Designing a minibinder against an AraC family transcriptional regulator

The site on this bacterial AraC family transcriptional regulator mixes charged side chains, small polar groups and exposed aromatic rings. A binder must cover the nonpolar surfaces while replacing the hydrogen bonds that polar groups lose when water is displaced.

Target sequence: MSDITSSSLDESFIQKTIKTVEEHIENPQFSVEELSSIIGMSRSNLYNKLMSITGSSPSEFIRIIRLKKSLKLLEKTQMTVAEVAYKVGFNTPKIFTHYFKEEYKMTPTEYRKQKEQSPQS

Starting binder, 94 residues: STIRVRLRDFAPGGAIPIEVEVNGQVREVEVKLPDIPDLTEEDVPGLLDPLADEAMRKVAAQLPLSEEEMDRLFRELRRVLAQNLERIRRARRR

Co-folded model of the target and the binder:
């Protein structure tokens, strides 16, 4: 609560950065280079700022946003895991499944199964 | 300023030793390929940014870099890794 004023520039930066990634989310070639260009920052400045605010490098930040979007698709659609991977901008389902498991400690298939068994939790 | 990047011989366990020179100061860092079996040509481009980020982070922990040097190092790391996609792909083949 007391941080609202002191962090408002950080929140604005984060929201702008999230929006930019989401606008390009399906493009597997959208990279840190393109993000930094659109945001109007050098790569190192973007790195330092994201690391300071979120603890993530720009590459990790893009990937986390893609993975977070995949959760909604897995829960709310009948898309295959492969279709979800491409929809959120991963090069291949194999790479998607690896990073999904690294982030959430289960595969996309296991995640979907868990949500079907516990829709109230 | 001078920035050079060279991949060394790949080590067991998917370790990639990377030699980095910035203005005559040489450091060697190691990045690790994700444990993903049977990588294909289509898979490997998805690893470029994560590997370059890991390498740059490890160099920056050992060597103070200006913003310009960090930008150039990341670009060079990515370029050198991209030139070696087949070596990277084959490192995980059985």
């Amino acid at each position: 609560m007391s941080d609202i004023t002191s962090s408002s520039l950080d929140e604005s930066f984060i929201q702008k950065t999230i929006k930019t990634v989401e606008e390009h989310i399906e493009n597997p070639q959208f990279s840190v280079e393109e993000l930094s260009s659109i945001i109007g920052m050098s790569r190192s400045n973007l790195y330092n700022k994201l690391m300071s605010i979120t603890g993530s490098s720009p590459s990790e930040f893009i990937r986390i946003i893609r993975l977070k979007k995949s959760l909604k698709l897995l829960e709310k659609t009948q898309m295959t895991v492969a279709e979800v991977a491409y929809k959120v901008g991963f090069n291949t389902p194999k790479i998607f499944t690896h990073y999904f498991k690294e982030e959430y400690k289960m595969t996309p298939t296991e995640y979907r199964k868990q949500k079907e068994q516990s829709p109230q939790s | 300023s001078t920035i050079r990047v060279r991949l060394r011989d790949f080590a067991p366990g998917g370790a990639i030793p990377i030699e980095v020179e910035v203005n005559g100061q040489v450091r060697e860092v190691e990045v690790k390929l994700p444990d993903i079996p049977d990588l294909t040509e289509e898979d490997v481009p998805g690893l470029l940014d994560p590997l370059a980020d890991e390498a740059m982070r490890k160099v920056a922990a050992q060597l103070p870099l200006s913003e310009e040097e960090m930008d150039r190092l990341f670009r060079e790391l990515r370029r050198v890794l991209a030139q070696n996609l087949e070596r990277i792909r084959r490192a995980r083949r059985r």

All structures and binding outcomes here are computed predictions, and none has been measured.

The starting binder lays a loop against target K94 and H98. Its first helix runs from target T92 and I95 to Y47, and its second faces target R43 and S44. Each design is compared with the parent sequence, the best found up to that point. Substituted positions always belong to the binder.

1. The first design changes R to I at position 75, where the second helix holds a positive charge near target R43. The predicted binding outlook is neutral, and the parent sequence stays. I75 makes no steady target contact, so the like-charge pairing it removes probably costs little.

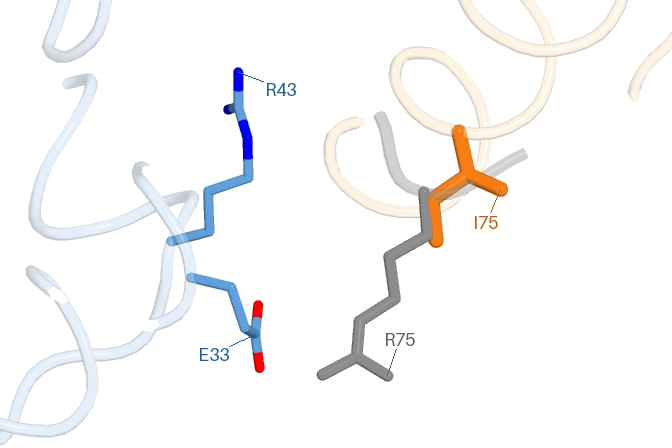
R to I at position 75 near target E33 and R43, with the old side chain gray, the new one orange and target residues blue. Dashes in these pictures mark polar contacts in a single prediction; the description keeps to bonds found in a majority of the models.

2. The same arginine beside target R43 is changed from R to G at position 75. This variant is predicted to bind about as well as the parent sequence, which is retained. G75 also lacks steady contact, suggesting that this side chain matters little to the interface.

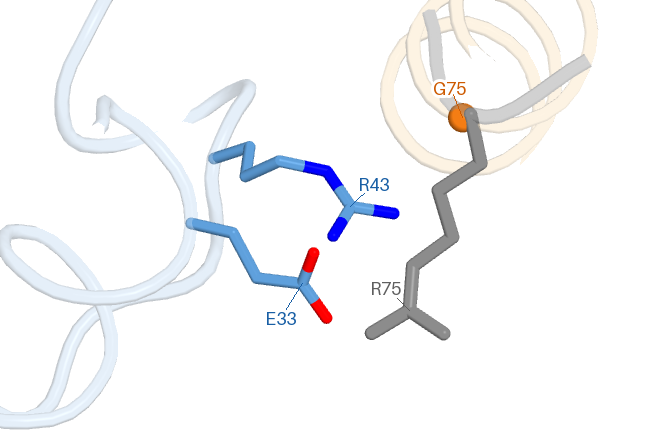
R to G at position 75, with target E33 and R43.

3. This design pairs P to L at position 34 with D to P at position 53. In the loop, P34 rests on target H98, while D53 in the first helix hydrogen-bonds to target S57. Think of the pair as a large predicted downgrade, and it is dropped. No reliable bound arrangement emerges. Proline may disturb the helix as well as removing a hydrogen bond, but the loop substitution could also contribute.

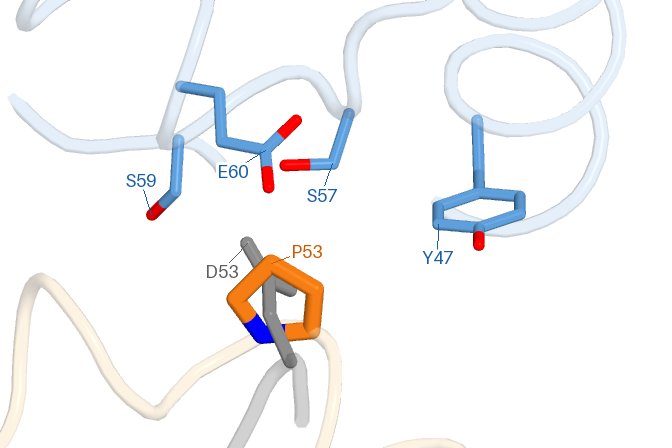
D to P at position 53, with target Y47, S57, S59 and E60.

4. Next come D to Q at position 49 and D to R at position 53, both in the first helix. D49 grazes target S59, and D53 bonds to target S57. The variant is modelled as a far weaker binder and is discarded. Its placement on the target is uncertain. Replacing two acids and adding a positive charge may suit the region near target R43 poorly, though neither substitution is isolated.

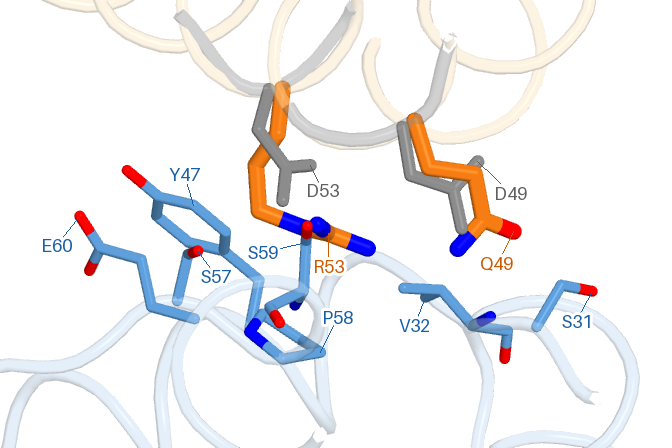
D to Q at position 49 and D to R at position 53, laid onto the earlier design's pose, with target S31, V32, Y47 and S57 through E60.

5. The substitution M to F at position 56 alters a first-helix residue lying against target Y47. Once it is introduced, the predicted interaction strengthens, and this design becomes the parent sequence. F56 keeps that contact, and a rigid aromatic ring plausibly fits the tyrosine better than flexible methionine. The gain comes despite the loss of a backbone hydrogen bond from binder E67 to target S44.

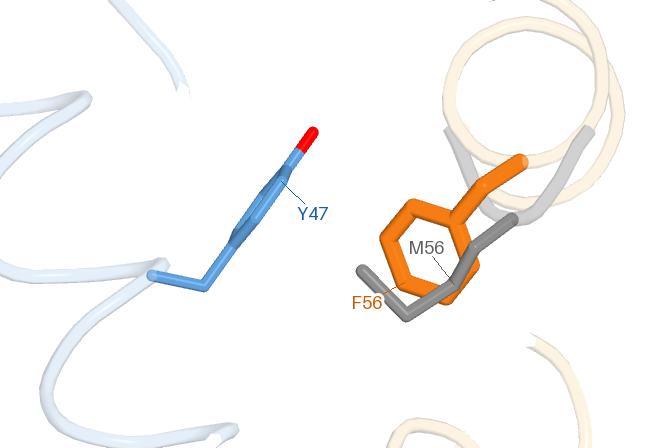
M to F at position 56, with target Y47.

6. The next design changes D to E at position 43, early in the first helix. D43 hydrogen-bonds to target N91 and T92, touches T92, K94 and I95, and forms a salt bridge with K94. The predicted outlook is positive, and E43 is carried forward. It keeps the T92 bond, the salt bridge and the packing on T92 and I95. Binder I36 now reaches target I95, and binder D49 packs on target V32 and bonds to its backbone, while binder L47, P50 and E67 lose some packing. The longer acid may let the binder settle differently without giving up its charge pair.

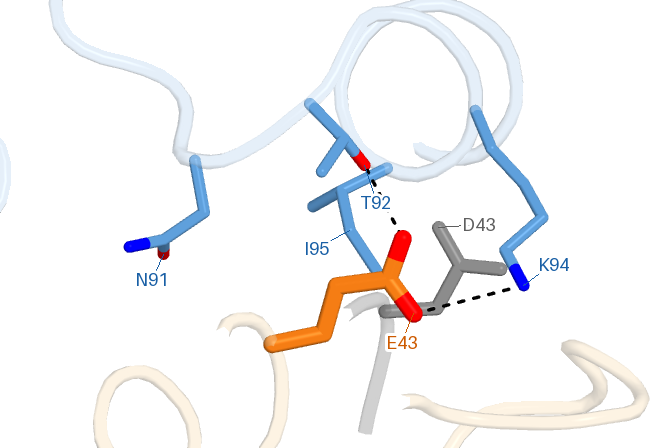
D to E at position 43, with target N91, T92, K94 and I95.

7. The substitution G to F at position 46 places a ring where the first helix only brushes target N91. This variant is expected to be a much worse binder than the parent sequence and is set aside. F46 does pack against target F90, N91 and I95, so its contacts alone do not explain the loss. Glycine may allow a close approach that a bulky side chain obstructs.

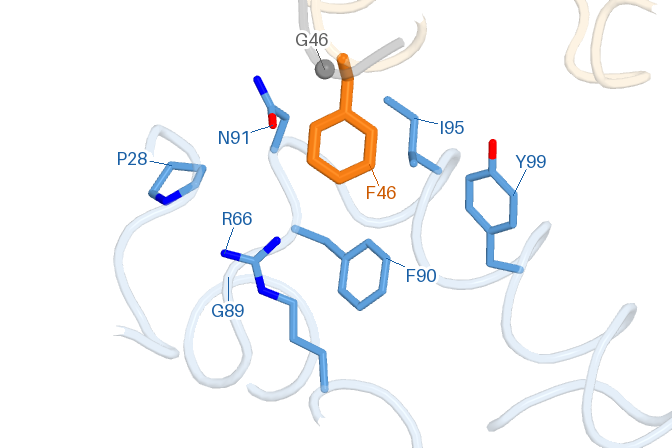
G to F at position 46, with target residues including F90, N91, I95 and Y99.

8. This design changes D to P at position 49. By now D49 packs on target V32, bonds to its backbone and forms a salt bridge with target R43. Think of the substitution as a severe downgrade in predicted binding, leaving the parent sequence in place. P49 merely skims target S59. Despite some new packing elsewhere, binder P37 and E43 lose hydrogen bonds to target K94 and T92. Proline cannot replace the acid's polar contacts and may also distort the helix.

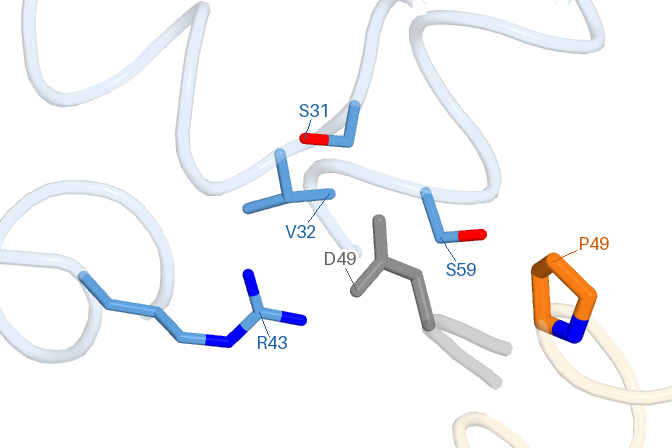
D to P at position 49, with target S31, V32, R43 and S59.

9. The substitution D to E at position 49 lengthens the acid that meets target V32 and R43. The variant is computed to be a far weaker binder and is not kept. E49 retains the R43 salt bridge but leaves V32 for target S59. Binder D53 loses its own bridge to R43 and lies near the like charge of target E60. Charge alone seems insufficient here, and aspartate's short reach probably matters.

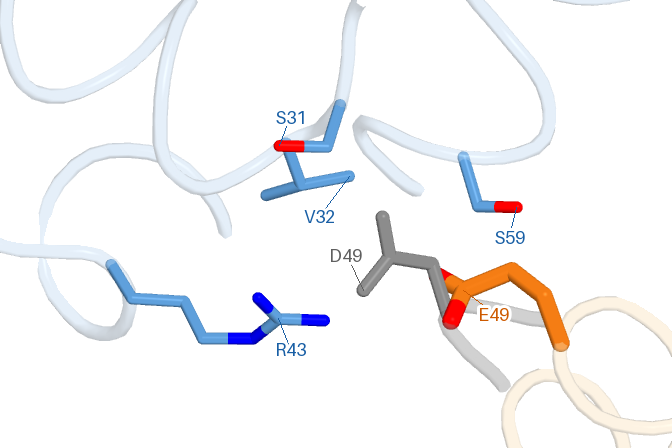
D to E at position 49, with target S31, V32, R43 and S59.

10. Two substitutions enter the second helix, M to Q at position 70 and R to D at position 78. M70 lies against target S44, and R78 sits near the like charge of target R43. With both introduced, the modelled interaction strengthens, giving a new parent sequence. Q70 keeps the S44 contact and hydrogen-bonds to target N48. D78 forms a salt bridge with R43, although it also neighbours the acidic target E33, and binder D71 gains a bond to target S42. Both substitutions plausibly suit this polar surface, but their contributions cannot be separated.

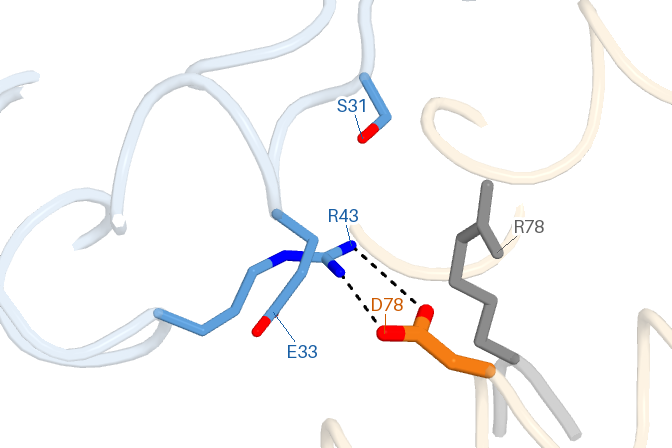
R to D at position 78, with target S31, E33 and R43.

11. The next design changes D to Q at position 71, where the second helix hydrogen-bonds to target S42 and to the side chain and backbone of S44. The predicted outlook is neutral, and D71 stays. Q71 simply rests against S42. The lost bonds carry no clear penalty, perhaps because water can satisfy these groups about as well.

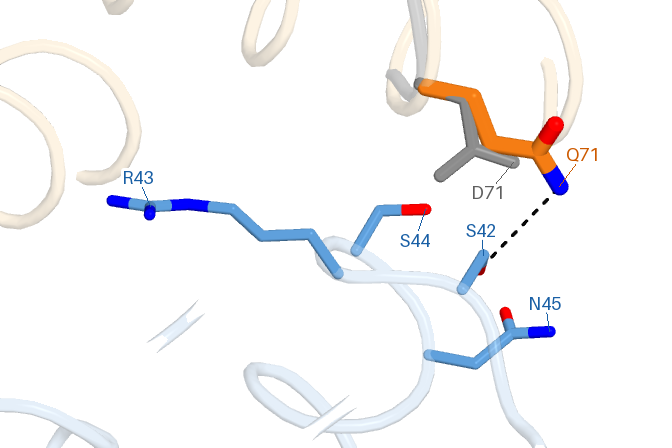
D to Q at position 71, with target S42, R43, S44 and N45.

12. This design combines D to N at position 53 with F to W at position 56. Both old residues pack on target Y47, and D53 also touches S57, bridges to R43 and hydrogen-bonds to S57 and S59 of the target. The variant is predicted to be a worse binder than the parent sequence and is dropped. N53 keeps the packing and bonds to R43 and S59, but loses the salt bridge and the bonds to S57 and the S59 backbone. W56 spreads across target S44 and Y47. The lost charge, the larger ring or both may be responsible.

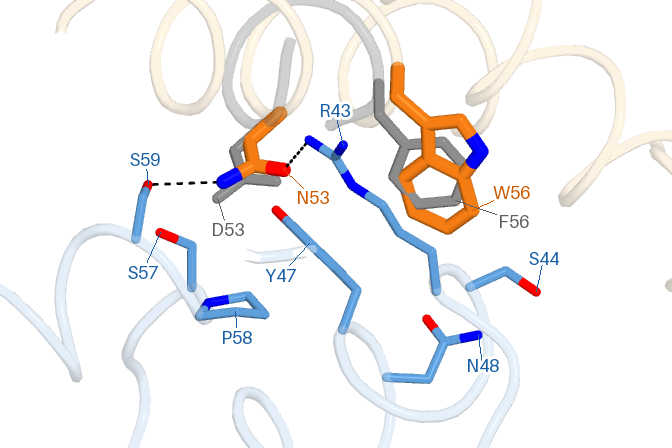
D to N at position 53 and F to W at position 56, with target residues including R43, S44, Y47, S57 and S59.

13. The substitution D to N at position 78 neutralizes the acid that pairs with target R43 and lies near target E33. Think of it as neutral for predicted binding, so the parent sequence stands. N78 hardly reaches either residue. Lost attraction and relieved repulsion may cancel, which suggests that design 10 does not depend on this salt bridge.

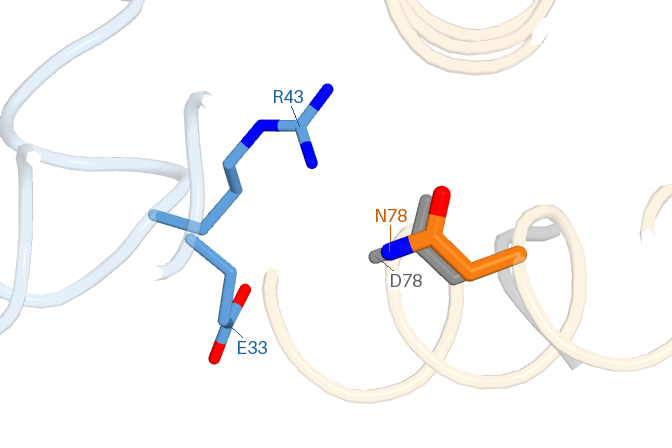
D to N at position 78, with target E33 and R43.

14. Here D to L at position 49 accompanies F to W at position 74. D49 engages target V32 and R43, while F74 in the second helix covers target R43, S44 and Y47. The variant is modelled as a much weaker binder and is discarded. W74 keeps the same partners, but L49 only packs on target S59, and binder D53 again loses its bridge to R43. Designs 8 and 9 make position 49 the likelier cause, though tryptophan may share the cost.

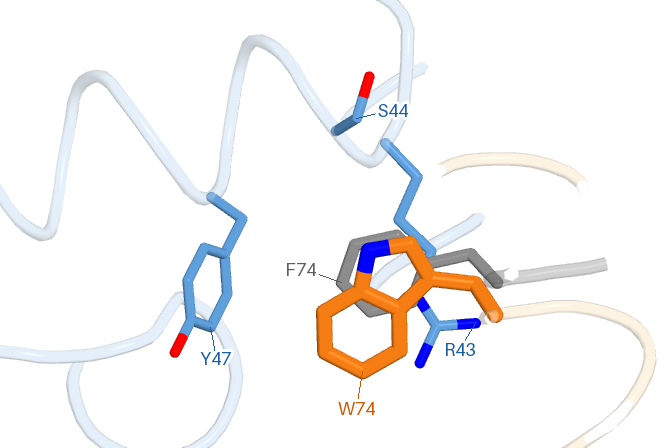
F to W at position 74, with target R43, S44 and Y47.

15. This design pairs P to N at position 50 with F to E at position 74. P50 in the first helix rests on target S59, and F74 on target R43, S44 and Y47. Once both are introduced, the predicted interaction weakens, and the parent sequence is retained. N50 hydrogen-bonds to target S59 and R63. E74 packs on R43 and forms a salt bridge with it, but leaves S44 and Y47, while binder D49 loses its bridge to R43. The new acid may compete for the arginine while giving up useful aromatic packing.

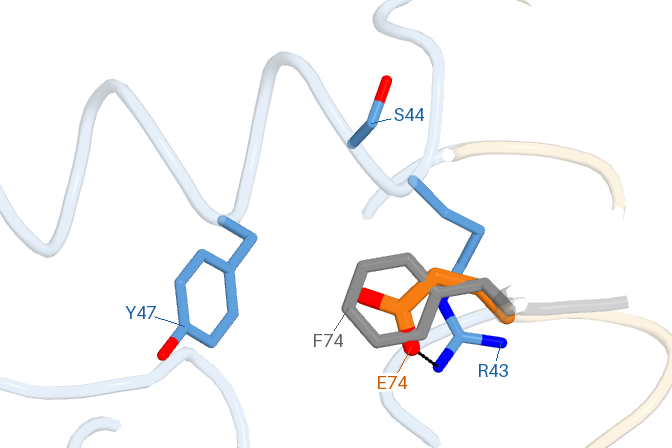
F to E at position 74, with target R43, S44 and Y47.

16. The substitution D to K at position 53 reverses the charge of the residue engaging target R43, Y47, S57 and S59. The predicted outlook is strongly negative, and D53 stays. The binder cannot be placed with confidence. Lysine probably repels R43 and cannot accept the serines' hydrogen bonds, a reading consistent with the losses in every design that replaces this aspartate.

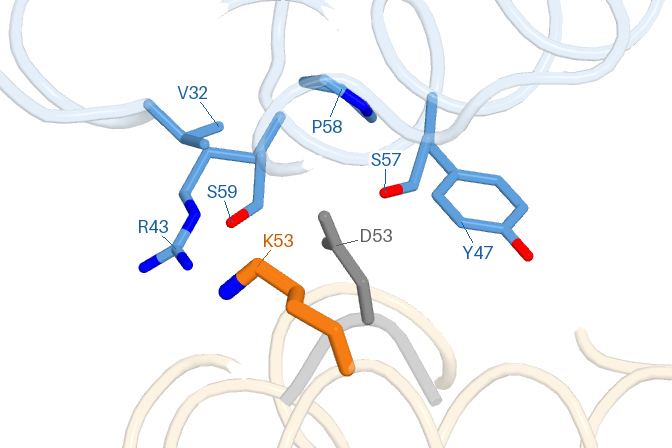
D to K at position 53, with target V32, R43, Y47, S57, P58 and S59.

17. The next design changes I to Y at position 36, a loop residue nestled against target K94, I95 and H98. The variant is expected to bind less well than the parent sequence and is not kept. Y36 touches the same residues, so the contacts offer no explanation, though the ring may be too bulky.

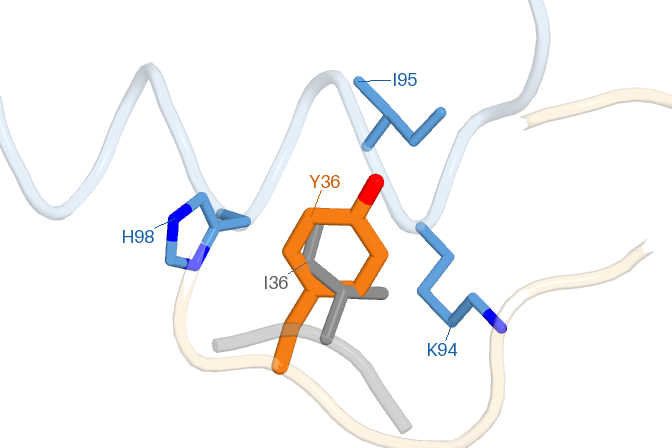
I to Y at position 36, with target K94, I95 and H98.

18. The substitution I to V at position 36 trims the same side chain against target K94, I95 and H98. Think of it as making no clear difference to predicted binding, and I36 remains. V36 preserves these contacts, suggesting that a compact, branched hydrophobic residue is enough.

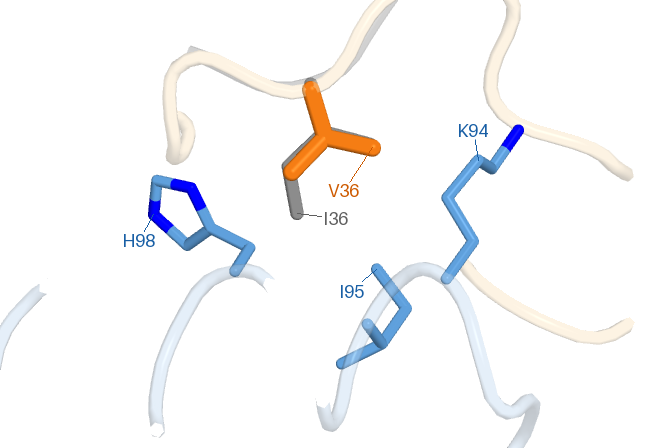
I to V at position 36, with target K94, I95 and H98.

19. This design combines E to Q at position 42 with P to N at position 50, both in the first helix. E42 makes a backbone hydrogen bond to target N91, and P50 lies on target S59. The variant is about equal to the parent sequence in computed binding and does not replace it. Q42 bonds to the N91 backbone, and N50 bonds to S59. The apparent tolerance of N50 points toward E74 as the liability in design 15, although neither is tested alone.

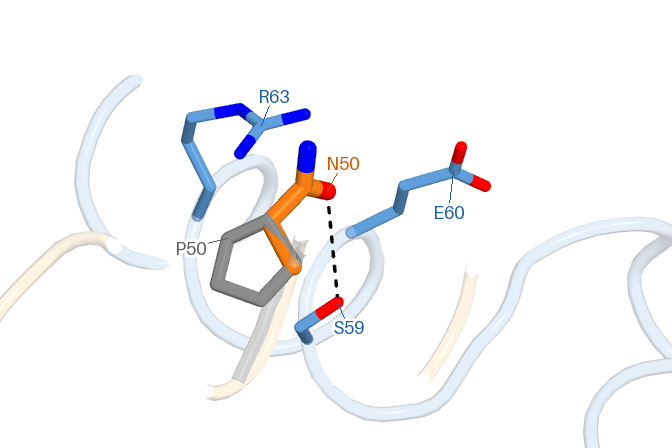
P to N at position 50, with target S59, E60 and R63.

The best binder overall is design 10, which carries D to E at position 43, M to F at position 56, M to Q at position 70 and R to D at position 78. It is predicted to bind far better than the starting binder, with a confidently modelled interface.

Final binder: STIRVRLRDFAPGGAIPIEVEVNGQVREVEVKLPDIPDLTEEEVPGLLDPLADEAFRKVAAQLPLSEEEQDRLFRELDRVLAQNLERIRRARRR

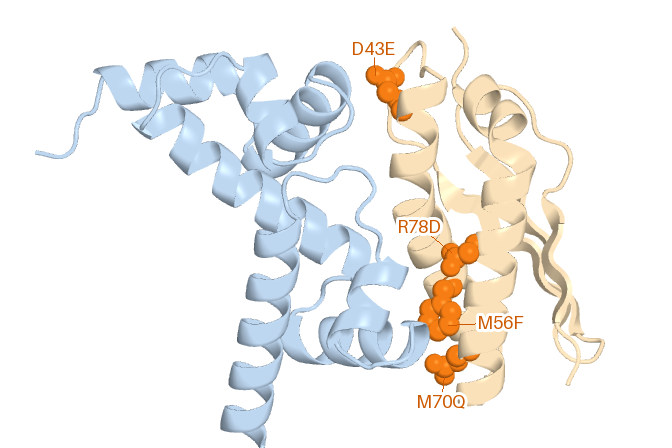
The final complex, with the target pale blue, the binder pale orange and side chains that differ from the start as orange spheres.

On this target, the predictions favor aspartates at binder positions 49 and 53, which share target R43 while bonding to V32 and to S57 and S59, respectively. They favor phenylalanine at 56 against target Y47, and probably at 74 as well. At the other end of the site, glutamate suits position 43 beside target T92 and K94, and isoleucine or valine suits position 36. Glutamine at 70 and aspartate at 78 are favored as a pair, though asparagine serves about equally at 78. Positions 71 and 75 tolerate the replacements tried, as do 42 and 50 when changed together. The predictions disfavor bulky rings at 36 and 46, positive charge at 53, and replacing D49, even with a slightly longer acid.